The binder covers a largely helical, hydrophobic surface of a type 11 methyltransferase from Pseudomonadota, where leucines, isoleucines and aromatic residues surround a serine. All structures and binding effects described here are predictions from modelling, and none has been measured.

Target sequence: MVKDIIDKSDILGRVSSLKIIILELGCGPKKEYKDSIAIDLIDFPCVDIIGDILSVLRRFPDNSVAKIFSSHVFEHLEQLPEILLEIRRVLSSDGELDIKVPHFSNSFFYSDPTHKTFFGLYTFSYYFNDNLLGRGVPDYERIAGMELHSIKLIFKSYRPHYISHAIRKSVQWLVNLHPLLQEIYEESFVNFISCYEIHVVATKNHV

Starting minibinder, 73 residues: DLFDKLNLIMVKGVINGVPIDEIKKRVKKEVKDNGEDDITDEEIDKIVEILVEMGKLFSPEIKKILKKILDKQ

A model of the two together, with the target as the first chain:
């Protein structure tokens, strides 16, 4: 059921006149993506459209959005498959979905009781066509017309320390040199040095 | 850039069996050649020791994979 939304600046009434529409899902108190239209349930000053993500997406026309950003939001969503289908619908041809989620080895985020989904290297391969990773996954959840463009494993420490930061960034560099190294890391080394977050970019196929 | 060069020195050193003291020397030289002044020799030693020690976890199989990947870079 579509819930009421609050479109502070009538962005939805102006979609056809806007050149490029960029959305940020679940922005919180500050936008991470400066030129985005920010969507959140809570009325922060930076939020352009107040509402439930699925309800807001349903108000956008087909093929109207060039890019969608989401940072540390997808892990909280009850209706992730439905939201991904709506994302596919609203994205324009060659449009991008840019997602950051906690990696399952991040013990601080793993402890968060509000998380509904835990993400690993292969999680988005269940949803999007995957020509990056060597190991296949079942396609039960596959959303037609979306392709994985890139996957990056991000390493950080909770408390910045010069040496710990340098070590983690060197590991990040090595792990992301090639998809095979990402797979080896998660299979064999994830228990020795935890991964902070996964950065995924998916694209809507041309048409 | 400098970061990529330092990581390359260390990874190639590990997979080719370069002694750790030589790896340290090469990293320090590269840092100095690029005019970097915010990291001490002692900090470099510690970082190299930790990363090279982690590299000892690489099986011969992983080292072979790394050689292939780096040769294509």
């Amino acid at each position: 059921m579509v819930k009421d939304i609050i479109d502070k600046s009538d962005i939805l009434g102006r979609v056809s006149s806007l050149k490029i529409i960029i959305l940020e899902l679940g922005c919180g108190p500050k936008k991470e993506y400066k030129d985005s239209i920010a969507i959140d349930l809570i009325d922060f000053p930076c939020v352009d459209i107040i509402g439930d993500i699925l309800s807001v997406l349903r108000r956008f026309p087909d093929n109207s959005v060039a890019k969608i950003f989401s940072s540390h939001v997808f892990e909280h969503l009850e209706q992730l498959p439905e939201i991904l289908l709506e994302i596919r619908r609203v994205l324009s041809s060659d449009g991008e979905l840019d997602i950051k989620v906690p990696h399952f080895s991040n013990s601080f985020f793993y402890s968060d009781p509000t998380h509904k989904t835990f993400f690993g290297l292969y999680t988005f391969s269940y949803y999007f066509n995957d020509n990056l990773l060597g190991r296949g996954v079942p396609d039960y959840e596959r959303i037609a017309g979306m392709e994985l463009h890139s996957i990056k494993l991000i390493f950080k420490s909770y408390r910045p320390h010069y040496i710990s930061h340098a070590i983690r960034k060197s590991v990040q560099w090595l792990v992301n040199l090639h998809p095979l190294l990402q797979e080896i890391y998660e299979e064999s080394f994830v228990n020795f040095i935890s991964c902070y977050e996964i950065h995924v970019v998916a694209t809507k196929n041309h048409v | 850039d400098l970061f990529d060069k330092l990581n390359l020195i260390m990874v190639k050193g590990v997979i080719n069996g370069v002694p750790i003291d030589e790896i340290k020397k090469r990293v320090k030289k590269e840092v100095k050649d690029n005019g970097e002044d915010d990291i001490t020799d002692e900090e470099i030693d510690k970082i190299v020791e930790i990363l090279v020690e982690m590299g000892k976890l690489f099986s011969p199989e992983i080292k072979k994979i790394l050689k292939k990947i780096l040769d294509k870079q």

In the starting complex, binder helix 1 lies against target K169, S170, W173 and L174. Helix 3 runs past target I163, A166 and I167 towards F189, and helix 4 covers target H178, L180, L181 and I184. Each candidate adds one mutation to the baseline, the best design so far, and is compared with it.

## Candidate 1: L51Y

It would seem that L51Y leaves predicted affinity about where it was. In binder helix 3, L51 rests against target I167 and S170. The tyrosine keeps S170 but trades I167 for A166, hydrogen bonding to its backbone. The binder also shifts: its D1 gains a salt bridge to target K169, its F3 moves from target K169 and W173 to Y162 and H165, and its D4 loses a hydrogen bond to target W173. Gains and losses may cancel, and the mutation is not kept.

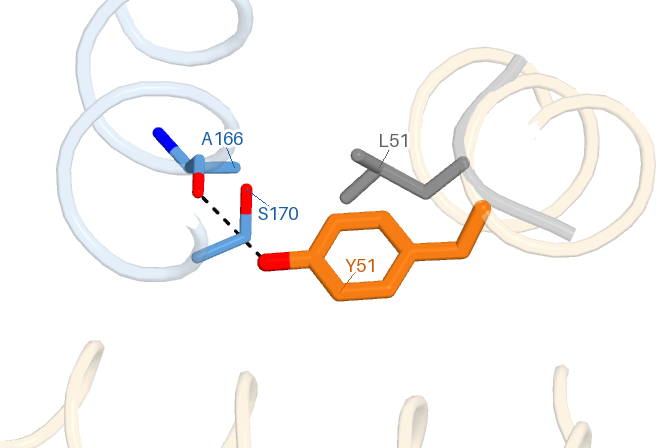
L51Y with target A166 and S170, the old binder laid onto the new pose; the old side chain is gray, the new one orange and target residues blue. These views use one predicted model apiece and draw its polar contacts as dashes; a bond that most other predictions lack is treated as absent in the text.

## Candidate 2: D4W

The model output for D4W is improved binding to the target. The aspartate in binder helix 1 hydrogen bonds to target W173, whereas the tryptophan lies against both W173 and L177. Burying more nonpolar surface probably outweighs the lost bond. D4W joins the baseline.

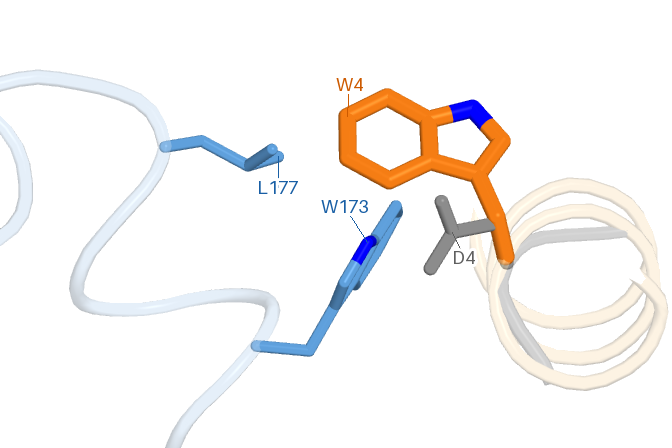
D4W with target W173 and L177.

## Candidate 3: N7I

Introduce N7I and the result is a steep decline in predicted binding. N7, in binder helix 1, hydrogen bonds to target S170 and fits against both S170 and W173. With isoleucine, the binder cannot be placed reliably, perhaps because the serine hydroxyl loses its polar partner. N7 stays.

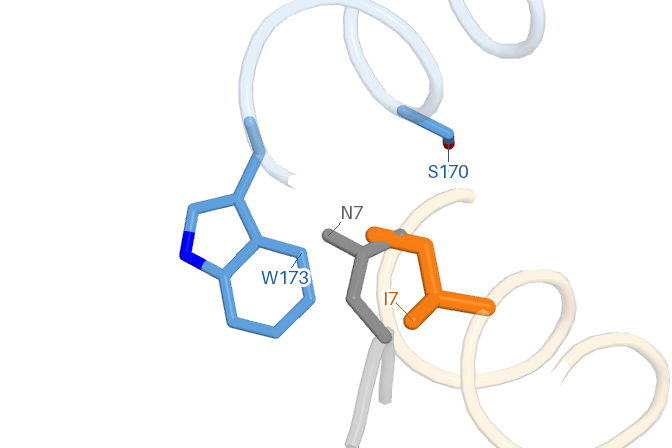
N7I with target S170 and W173.

## Candidate 4: L70A

L70A in the binder is expected to lower affinity sharply. This helix 4 leucine only grazes target W173 and L177, yet the alanine variant yields no dependable complex. Such slight contacts do not explain the loss, although the leucine may support the binder's own fold. L70 is retained.

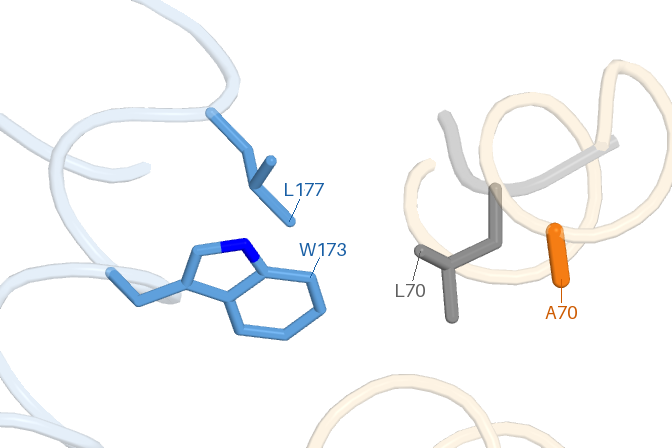
L70A with target W173 and L177.

## Candidate 5: N7D

As long as N7D is included, the binder is predicted to fall far short of the baseline. Aspartate resembles asparagine in shape, but the fit against target S170 and W173 gives way to an uncertain placement. Taken with N7I, this suggests that the site needs a neutral polar group, possibly one that donates a hydrogen bond. The baseline stands.

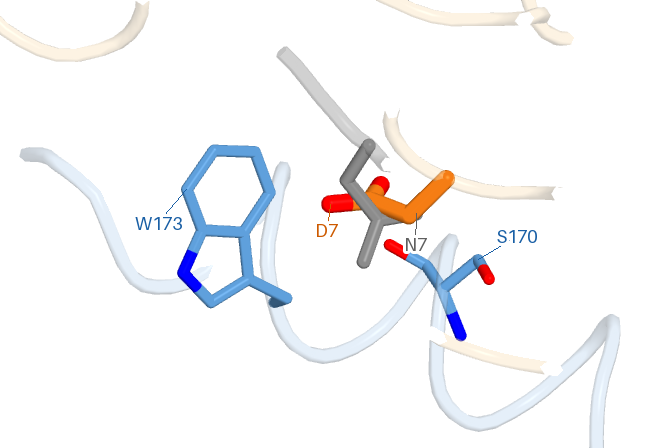
N7D with target S170 and W173.

## Candidate 6: L51Y with W4 present

L51Y versus the baseline, which now carries D4W, gives a large predicted advantage to the baseline. Binder L51 meets target I167 and S170, while the tyrosine variant this time finds no convincing position. The shift that accommodates tyrosine in the starting design may be incompatible with the bulky W4, so tolerance in one background need not transfer to another. L51 remains.

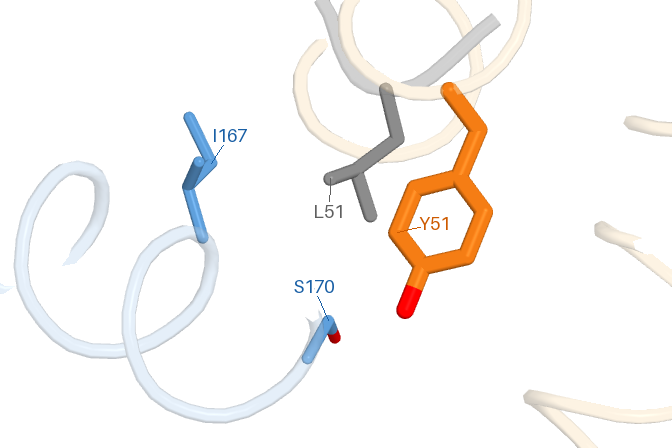
L51Y with target I167 and S170, the variant laid onto the earlier design's pose.

## Candidate 7: L8K

It would seem that L8K leaves computed affinity much lower. At this helix 1 position, leucine and lysine both merely brush target W173, and binder I69 even gains a contact with target L177. The contacts do not account for the result; one possibility is the cost of placing a charge beside nonpolar surfaces. The mutation is discarded.

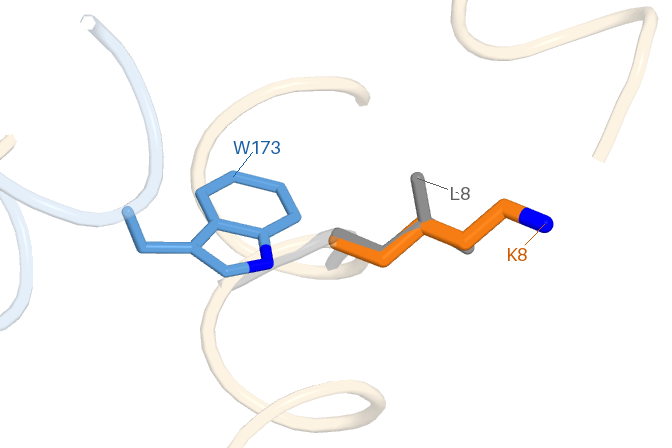
L8K with target W173.

## Candidate 8: L57I

For L57I, the model reports essentially unaltered binding. In the current baseline, L57 of binder helix 3 sits against target F189 and F192, and isoleucine reaches the same pair. These rings appear to accept either hydrophobic isomer. The baseline keeps its leucine.

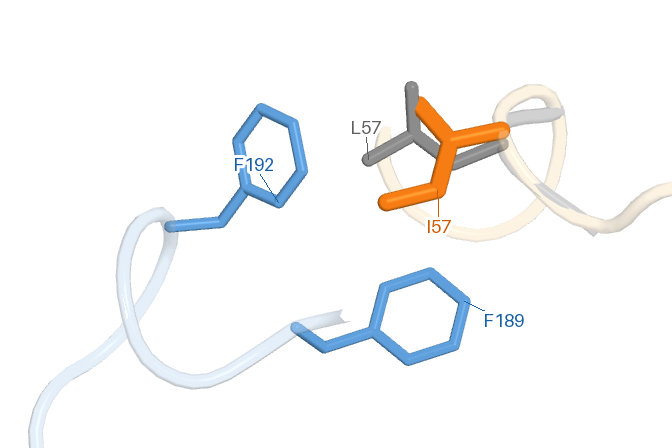
L57I with target F189 and F192.

## Candidate 9: F3L

Introduce F3L and modelled binding declines. The ring of F3, in binder helix 1, lies against target K169 and W173, whereas leucine makes only glancing contact with target S170. Elsewhere, binder F58 gains target L174, but binder V11, L57 and I62 lose target L174, F192 and I184, respectively. The smaller side chain seems to loosen the fit well beyond its own site. F3 is kept.

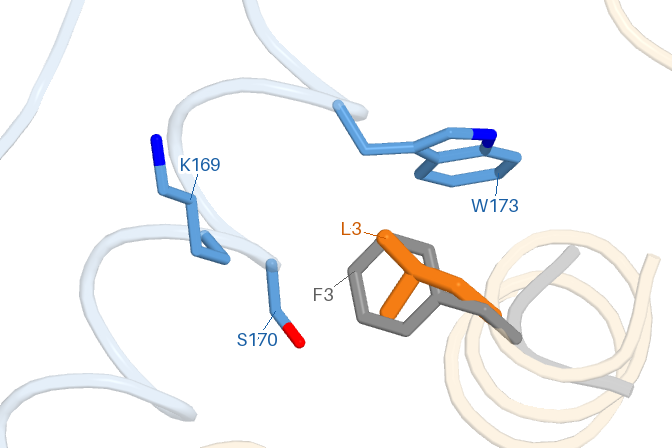
F3L with target K169, S170 and W173.

## Candidate 10: L51H

L51H is expected to reduce affinity greatly. The histidine in binder helix 3 hydrogen bonds to target S170 but gives up the leucine's contact with I167, and the binder moves. Its F3 turns to target Y162, H165 and A166, its F3 and N7 no longer rest on target W173, and its W4 leaves target L177. As with tyrosine, a polar ring here appears to displace helix 1, which may be especially costly once W4 is present. The mutation is dropped.

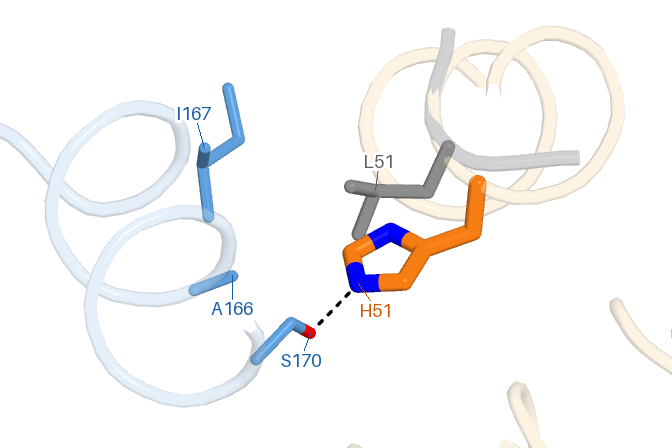
L51H with target A166, I167 and S170, the old binder laid onto the new pose.

## Candidate 11: I69L

With I69L included, the binder is predicted to underperform the baseline by a wide margin. I69, in binder helix 4, nestles against target H178 and L181, while the leucine variant has no well-defined binding mode. Since both side chains are similar in size and hydrophobicity, the position of the branch probably matters. I69 stays.

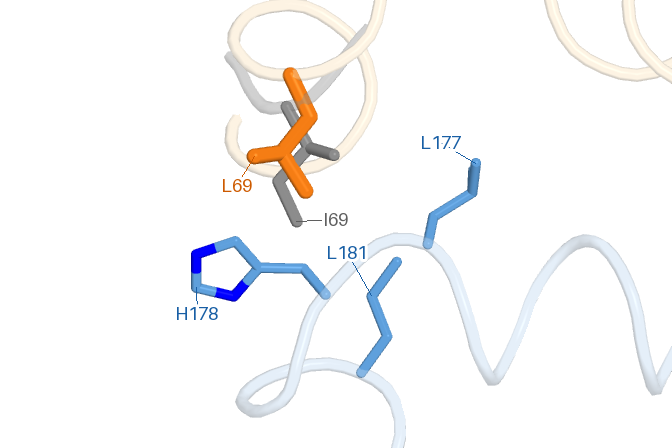
I69L with target L177, H178 and L181.

## Candidate 12: I50D

Between I50D and the baseline, computed binding strongly favors the baseline. I50, in binder helix 3, covers target I167, and with aspartate no trustworthy complex emerges. A carboxylate would likely have to shed water against that isoleucine without gaining a polar partner. I50 is retained.

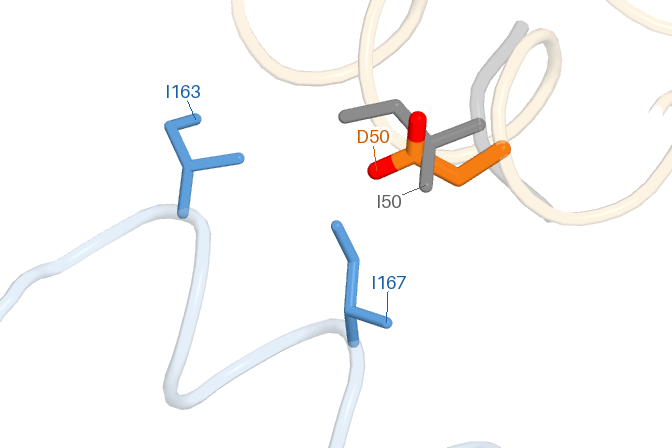
I50D with target I163 and I167, the variant laid onto the earlier design's pose.

## Candidate 13: D38A

D38A would seem to leave predicted affinity higher. The aspartate, in a binder loop, only skims target Y162, and the alanine has no lasting contact with the target. Contacts therefore offer little explanation, though removing a peripheral charge or altering the loop's preferred shape could contribute. D38A is carried forward alongside D4W.

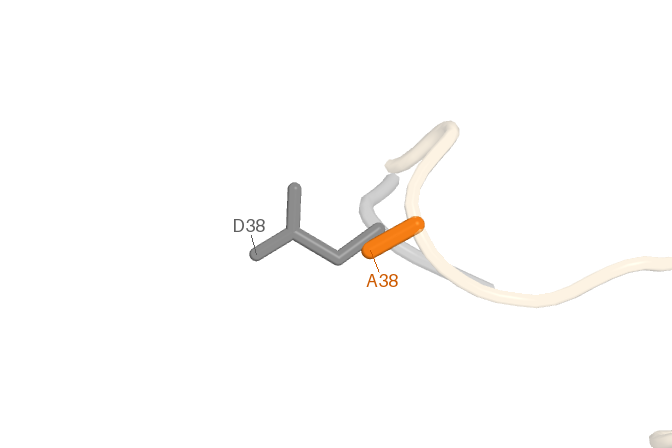
D38A, with no target residue close enough to be drawn.

## Candidate 14: F3H

The model output for F3H is severely impaired binding. Binder F3 lies against target K169 and W173, but histidine leaves the binder's placement unresolved. Together with F3L, this suggests that the site needs a large nonpolar face, which neither a smaller polar ring nor leucine supplies. The baseline is unchanged.

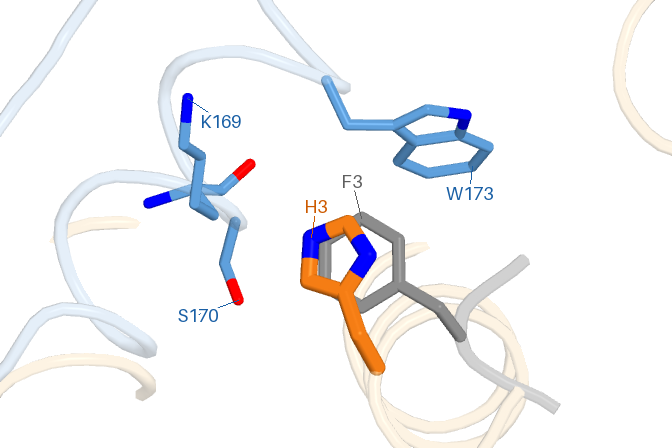
F3H with target K169, S170 and W173.

## Candidate 15: V11W

Introduce V11W and the prediction is a large improvement in binding. The valine in binder helix 1 reaches only target L174. Tryptophan spans target S170, V171, W173 and L174, with hydrogen bonding to both the side chain and backbone of S170. Binder E43, M54 and F58 also gain target I163, V171 and F189, respectively, while binder K46 and L57 lose I163 and F189. The indole plausibly fills space that valine leaves empty while offering its NH to the serine. V11W is kept.

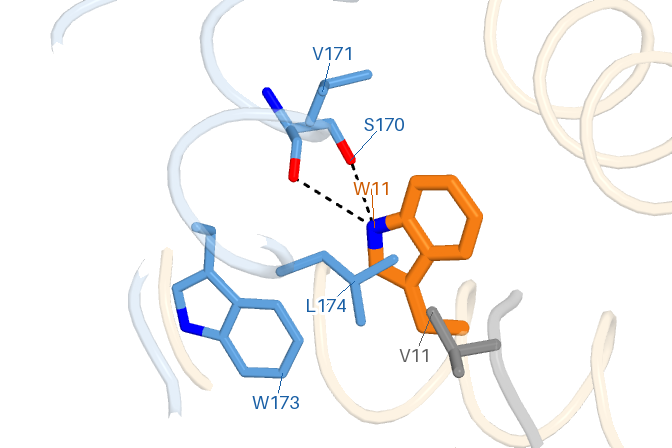
V11W with target S170, V171, W173 and L174.

## What the target favors

The best design carries D4W, D38A and V11W, and is predicted to bind far better than the starting design.

Final sequence: DLFWKLNLIMWKGVINGVPIDEIKKRVKKEVKDNGEDAITDEEIDKIVEILVEMGKLFSPEIKKILKKILDKQ

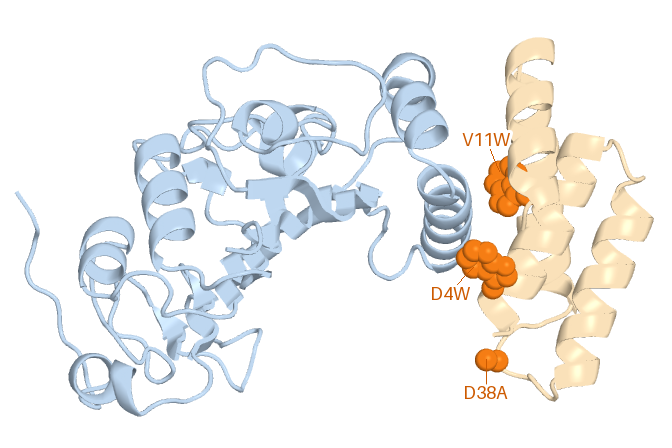
The whole final complex, with the target pale blue, the binder pale orange and the side chains that differ from the start as orange spheres.

The predictions favor large aromatic side chains on binder helix 1, with F3, W4 and W11 gathered around target W173, and a neutral amide at binder position 7 to partner target S170. On helix 3 they favor aliphatic I50 and L51 against target I167, while position 57 accepts leucine or isoleucine in the background tested. Helix 4 covers the target's hydrophobic surface from W173 to F189 through I62, I65, L66, I69 and L70, of which only the last two are probed. In the binder loop, alanine is preferred to aspartate at position 38, for uncertain reasons.

The same predictions argue against aspartate at binder positions 7 and 50, lysine at 8, isoleucine at 7, smaller side chains at 3 and 70, leucine at 69, and polar rings at 51 once W4 is present. Overall, they favor broad, closely fitted nonpolar coverage, with hydrogen bonds to target S170 that leave the packing around W173 undisturbed.